# A nanobody interface with a Chitinophagaceae DUF4783 protein

The starting design is a nanobody (VHH) that lies across the strands of its target, a DUF4783 domain-containing protein from Chitinophagaceae. All structures here are computed, and every statement about binding is a prediction drawn from scoring a modelled interface, with nothing measured.

Target sequence: MEFIIPIKTVGKALLISGLLMSFTVMNPFNNVVSALKKGNVDELSHYFDNMVEITLPANANSYSKSQAMVILKEFFANNPVKNFRLIHKGNSGEGSSFGIGNLETEKGIYRTTFFFREKGDSFVIQELRFERKKE

Starting nanobody: QVQLQESGGGLVQAGGSLRLSCAASRSLSSASDMNWYRQPPGMQRELVATINYRGRKFYADSVKGRFTISRDRARNTVYLQMNSLKPEDTGVYYCNATVLDELTLLLEDYWGQGTQVTVSS

The two are predicted to dock like this:
């Protein structure tokens, strides 16, 4: 009988019975959340297609994968990440999903939105937005 | 400054439909997103639907397939069509505009006062 053995304390044994949480298959969504939490562009780039839309406070554009990596590495270098807190997630109703959260950086908090879509058998980031919040 | 006014709430039986409207007091910049949140009794406010500045629509899992957000920029109004309503949809529904201030480049949130939706069994 597996059920609700608290996932945290059962970290060691919990993988067994804490399986009430929906961690069934490696989920690109969770990987992107993790990458944002670390400010890790290389991990994010695994989900970039040929082009990805990126919105930063001063501009928004569609970038190639290599351009997006350069832009984002500079952004995270200038805004060292302390944490990322997911606030909302949902679906567009077309096999796509989104997440909205707060990226806590040393320079301020950015509302961060990411949008996945299906492409064949994989998922790609279609849009990634970083918008500085007024405090 | 922008004022948001919701309307269209009310009492409806389960399985019924309602259409919420949110009118903005003036035109919002093209870099604005419109959102619907709801606060069920005794619970935290939660995002229900978003239509972003490019017109892409997003929904919480709990309302997917039942709710539709739409935006009429000419009338400065956003709508939430709610079909197949359930008692769990009961709550105060809030309109929210997330607007990028073109001078400061800071994101600002504007909130309406909310409209009550009550879904009876």
């Amino acid at each position: 009988m597996e059920f609700i053995i608290p996932i945290k304390t059962v970290g060691k044994a919990l993988l067994i019975s804490g399986l009430l949480m929906s961690f069934t298959v490696m989920n690109p969504f969770n990987n992107v959340v993790s990458a944002l939490k670390k400010g890790n562009v290389d991990e994010l780039s695994h989900y970039f297609d040929n082009m990805v839309e990126i919105t930063l406070p001063a501009n928004a554009n569609s970038y190639s994968k290599s351009q997006a990596m350069v832009i984002l590495k500079e952004f995270f270098a200038n805004n060292p990440v302390k944490n990322f807190r997911l606030i909302h997630k949902g679906n567009s109703g077309e096999g796509s999903s989104f997440g909205i959260g707060n990226l806590e950086t040393e320079k301020g908090i950015y509302r961060t939105t990411f949008f996945f879509r299906e492409k064949g058998d994989s998922f790609v980031i279609q849009e990634l937005r970083f918008e500085r919040k007024k405090e | 400054q922008v004022q948001l006014q919701e309307s269209g709430g009310g009492l409806v039986q389960a399985g019924g439909s309602l259409r919420l409207s949110c009118a903005a007091s003036r035109s919002l910049s093209s870099a604005s997103d419109m959102n619907w949140y709801r606060q069920p009794p005794g619970m935290q406010r939660e995002l229900v639907a978003t239509i972003n500045y490019r017109g892409r629509k997003f929904y919480a899992d709990s309302v997917k397939g039942r709710f539709t957000i739409s935006r009429d920029r000419a009338r400065n109004t956003v709508y939430l069509q709610m079909n197949s309503l359930k008692p769990e949809d009961t709550g105060v529904y809030y309109c929210n505009a997330t607007v990028l201030d073109e001078l400061t480049l800071l994101l600002e949130d504007y909130w309406g006062q909310g409209t009550q939706v009550t879904v009876s069994s």

Numbering is sequential along each chain and follows no antibody scheme. In CDR2, binder F58 rests on target S92, F98 and F115, while binder R54 and R56 form salt bridges with the acidic patch of target E53 and E127. CDR3 runs along the target's C-terminal residues, held partly by backbone hydrogen bonds. Binder D33 and D109 pair with target R129 and R111, respectively, and framework residues meet target H88, N91 and F98. Each design is made from, and compared with, the best one so far, called the template.

## CDR2 on the strands and CDR3 along the C terminus

Substituting F to Y at position 58 gives a predicted loss. The template's phenylalanine lies against target S92, F98 and F115, a largely aromatic surface that may accommodate a hydroxyl poorly. The variant cannot be placed reliably on the target, so this remains an inference.

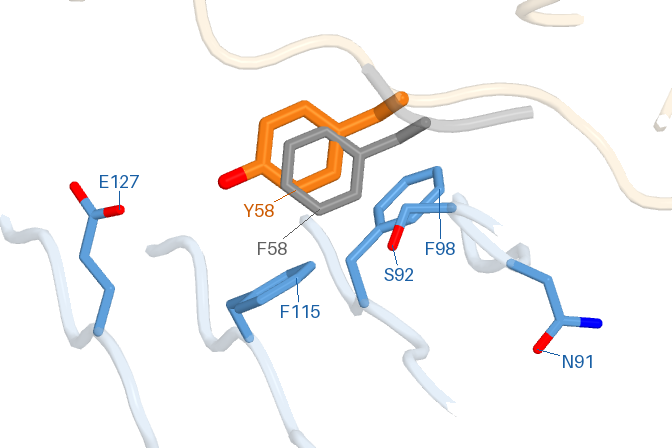
F to Y at binder position 58 is shown near target S92, F98 and F115, with the old side chain gray, the new one orange and target residues blue. These views use one predicted model apiece and draw its polar contacts as dashes; the text goes by what most predictions agree on, which may be fewer bonds.

L to R at position 107 is computed to be unfavorable. Binder L107 contacts target R111 and E131, and its backbone hydrogen-bonds to those of target R132 and K134. An arginine could be repelled by this mostly basic neighborhood, although the new pose is too uncertain to show it.

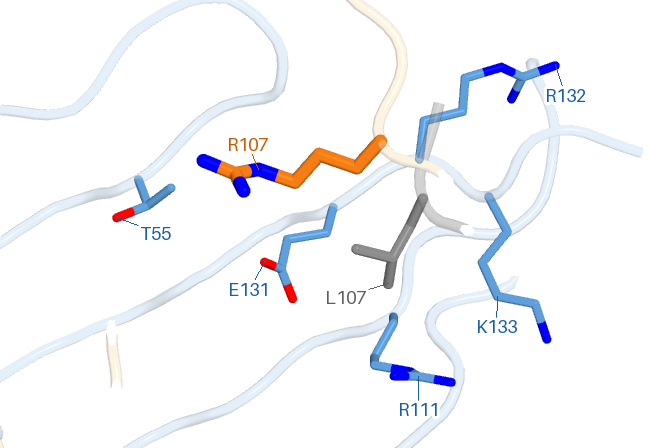
L to R at binder position 107 is shown with target R111, E131, R132 and K133.

Together, K to L at position 57 and Y to L at position 59 are predicted to be tolerated, without a gain, and the template stays. Binder K57 only grazes target S92, and binder Y59 bonds to target N91 through the backbone. Neither side chain appears to contribute much, but the variant's own contacts are unresolved.

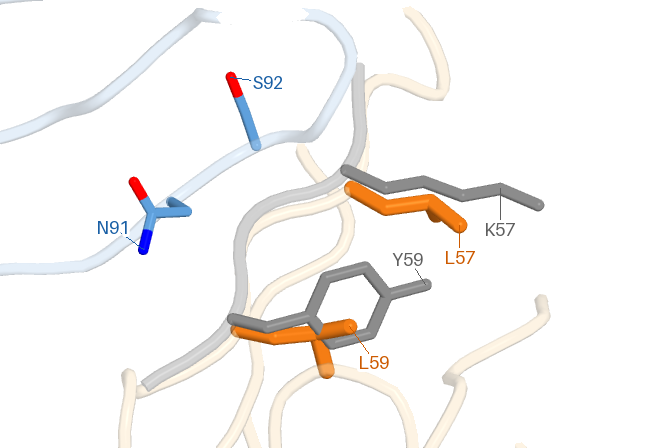
K to L at binder position 57 and Y to L at position 59 are shown beside target N91 and S92.

With L to N at position 106, the modelled interface deteriorates. The leucine lies against target R132 and K134, whose long side chains offer nonpolar surface below their charged tips. A polar asparagine probably covers that surface less well, though no dependable pose is available.

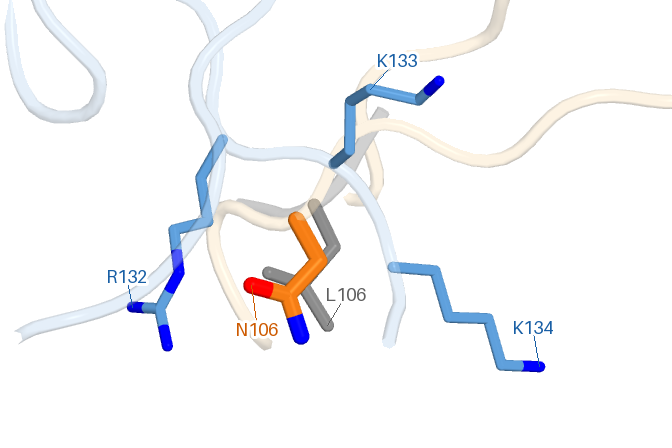
L to N at binder position 106 is shown with target R132, K133 and K134.

The design carrying T to I at position 98 is inferior by the score. Binder T98 has only marginal contact with target R111, and the variant's placement is uncertain, so the contacts do not explain the loss.

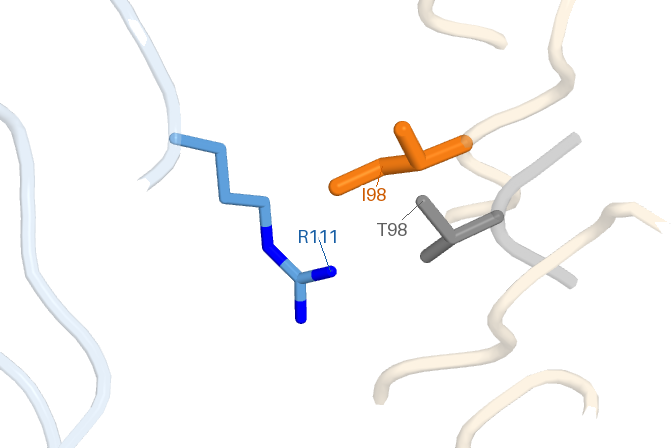
T to I at binder position 98 is shown beside target R111.

Y to K at position 59 leaves the prediction essentially unchanged and is not retained. Lysine keeps the backbone hydrogen bond that tyrosine makes with target N91. Along with the earlier leucine, this suggests that the side chain matters little here. The starting design remains the template.

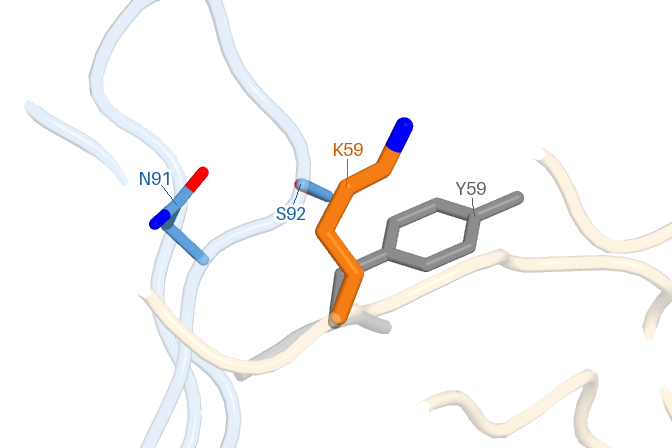
Y to K at binder position 59 is shown with target N91 and S92.

## The charged surface around target R111 and R129

Combining Y to S at position 53 with T to N at position 98 gives a large predicted gain, and this design becomes the template. Binder Y53 lies against target R129, which the serine scarcely reaches. Binder N98 forms a hydrogen bond with target R111, where threonine had only a glancing contact, and the salt bridge from binder D109 to that arginine disappears. An amide may suit the guanidinium group better than threonine or isoleucine does, but neither substitution is tested alone, so the credit belongs to the pair.

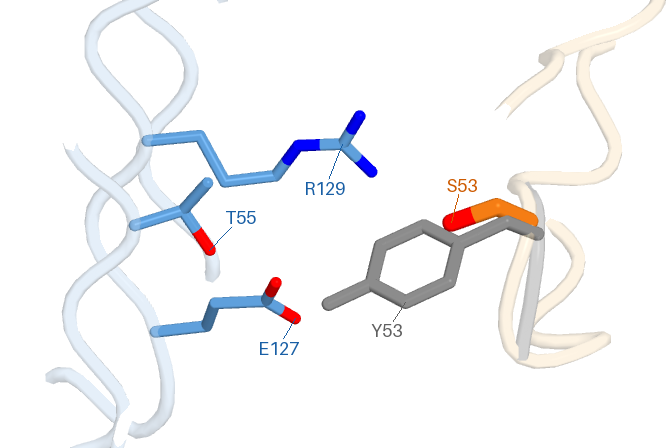
Y to S at binder position 53 is shown with target T55, E127 and R129.

R to Y at position 56 is predicted to be damaging. In this template the arginine only brushes target Q126 and E127, and the tyrosine finds no consistent partner. Removing a positive charge near an acidic part of the target may account for the loss.

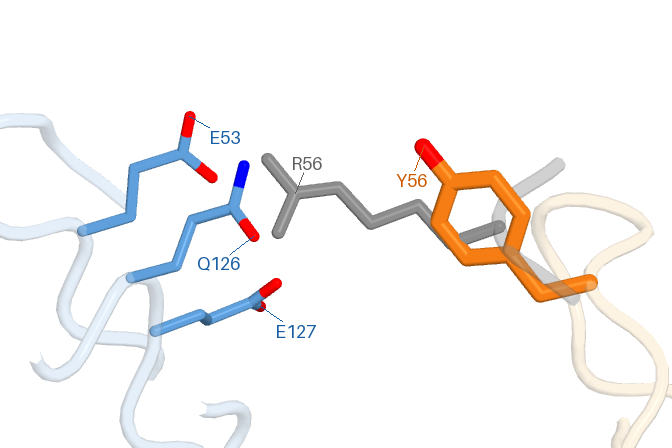
R to Y at binder position 56 is shown with target E53, Q126 and E127.

When N to K at position 52 accompanies R to S at position 56, the modelled interface deteriorates sharply. Binder N52 lightly touches target F115 and R129. The lysine packs against F115 but brings its positive charge close to R129, while binder S56 makes no lasting contact. Binder D33 also loses its salt bridge with target R129, along with its proximity to the like-charged target E131. Repulsion at position 52 and removal of the arginine at 56 may both contribute.

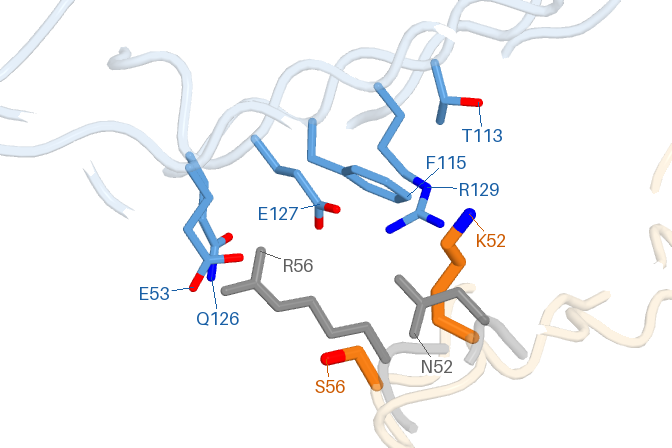
N to K at binder position 52 and R to S at position 56 are shown with target F115, Q126, E127 and R129.

D to Y at position 33 is computed to be unfavorable. The aspartate pairs with target R129, despite lying near the negative charge of target E131. Tyrosine instead hydrogen-bonds to target T113, and the backbone bond between binder Y59 and target N91 is lost. The new bond apparently fails to compensate for these changes.

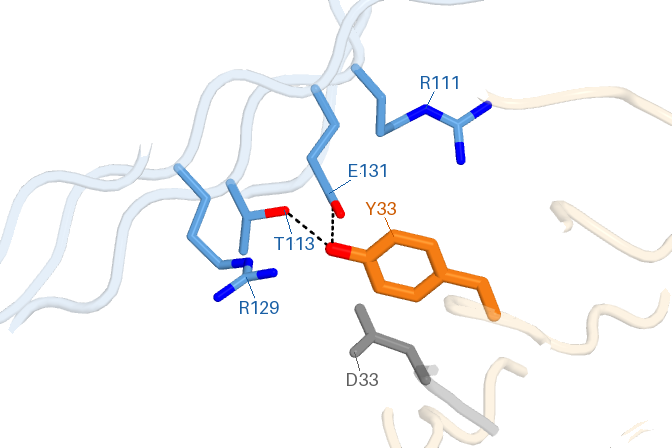
D to Y at binder position 33 is shown with target R111, T113, R129 and E131.

L to I at position 107 is neutral by the score, so the template keeps its leucine. Isoleucine preserves the packing against target E131 and the backbone bonds to target R132 and K134, but leaves target R111. That arginine gains a salt bridge with binder D33 and packing from binder N98, while binder L105 reaches target P57. These exchanges appear to balance.

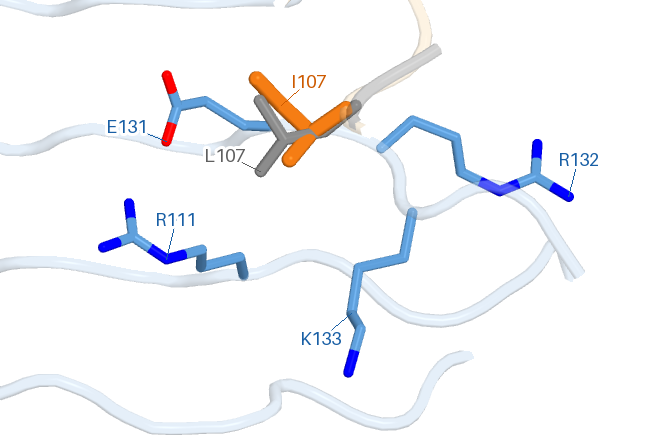
L to I at binder position 107 is shown with target R111, E131, R132 and K133.

## The face of the strands and its borders

N to F at position 52 is predicted to be advantageous and is carried forward. Where asparagine only skims target F115 and R129, phenylalanine settles against target F98, I100, T113 and F115. Binder R56 also gains packing against target F115 and a hydrogen bond to target Q126. Binder L47 leaves target F98, and binder Y59 and D61 lose their hydrogen bonds to target N91. Covering this hydrophobic patch probably outweighs those losses, and the ring, unlike lysine, brings no charge toward target R129.

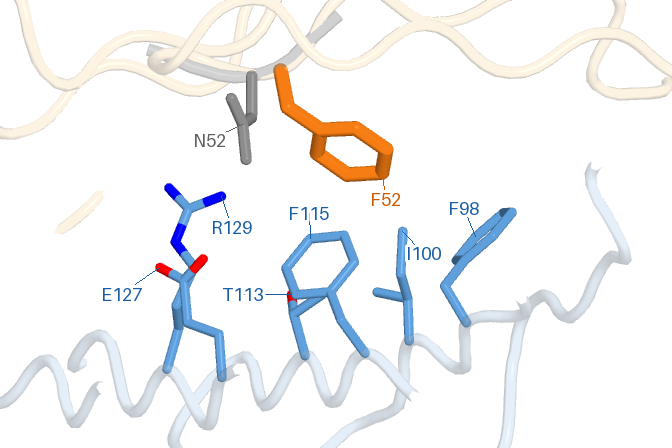
N to F at binder position 52 is shown with target F98, I100, T113 and F115.

R to V at position 56 produces a predicted loss. The template's arginine now lies on target F115, hydrogen-bonds to Q126 and forms a salt bridge with E127, whereas valine just reaches target S92. As the tyrosine result also suggests, this site seems to favor a long, positively charged side chain.

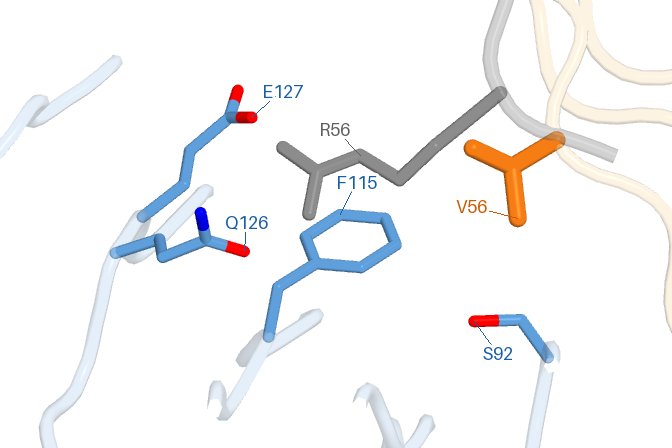
R to V at binder position 56 is shown with target S92, F115, Q126 and E127.

With R to K at position 54 and L to V at position 100, the modelled interface improves, and both substitutions enter the template. Binder K54 keeps the arginine's salt bridge to target E53 and adds one to target E127. Binder V100 rests against target E131, whereas leucine had no stable contact, and binder L107 gains packing against target K133. Better charge pairing and a closer CDR3 fit are both plausible causes, and this design does not separate them.

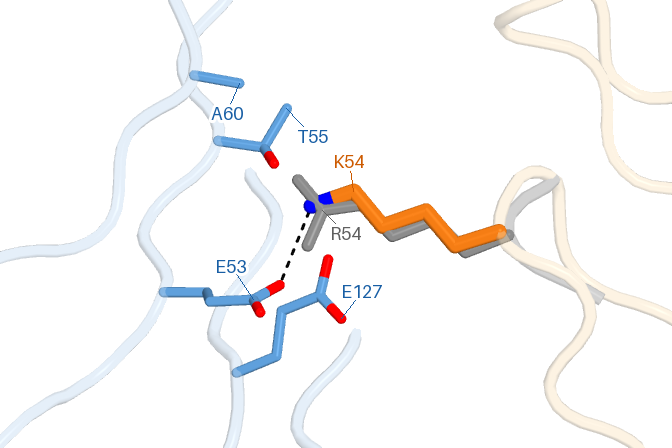
R to K at binder position 54 is shown with target E53, T55, A60 and E127.

D to K at position 33 is computed to be favorable and is retained. The charge reversal removes the salt bridge with target R129 and the like-charge approach to target E131. Lysine packs against target I100 but sits near the positive target R111. Binder Y37 also loses its contact with target H88, and binder N98 its hydrogen bond to target R111. The contacts explain this gain poorly. Tyrosine removed the negative charge too, without benefit, so the packing against I100 may be what distinguishes lysine.

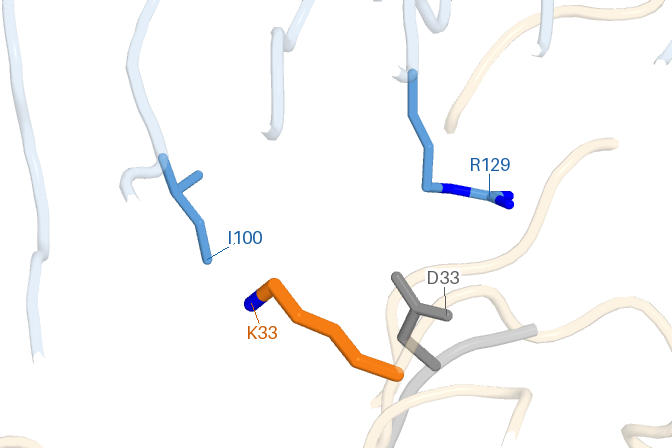
D to K at binder position 33 is shown with target I100 and R129.

## The interface as a whole

This last design is the best overall. It is far superior to the start by the score, and its interface is modelled with confidence. It carries K33, F52, S53, K54, N98 and V100 in place of the starting residues.

Final nanobody: QVQLQESGGGLVQAGGSLRLSCAASRSLSSASKMNWYRQPPGMQRELVATIFSKGRKFYADSVKGRFTISRDRARNTVYLQMNSLKPEDTGVYYCNANVVDELTLLLEDYWGQGTQVTVSS

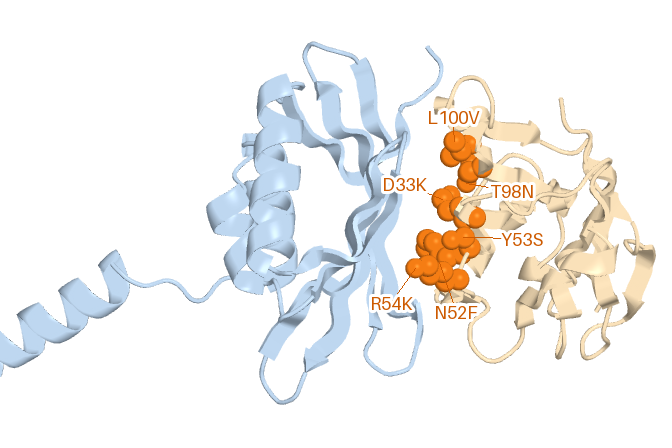
The whole final complex is shown with the target pale blue, the binder pale orange and the side chains that differ from the start as orange spheres.

The predictions favor a binder that covers target F98, I100 and F115 with nonpolar rings, here F52 and F58, and meets target E53 and E127 with long basic side chains, here K54 and R56. In CDR3, they favor leucine at 106 and leucine or isoleucine at 107, whose backbone pairs with target R132 and K134. Binder L105 on target A58 and the salt bridge from binder E108 to target K134 complete that edge, although neither position is varied. Lysine is preferred at binder position 33, while S53 with N98, and K54 with V100, are supported only as pairs. Binder positions 57 and 59 appear permissive.

The predictions disfavor tyrosine at binder position 33 or 58, isoleucine at 98, asparagine at 106 and arginine at 107. They also weigh against every tested replacement of binder R56, most strongly when serine there accompanies a lysine at position 52, close to target R129.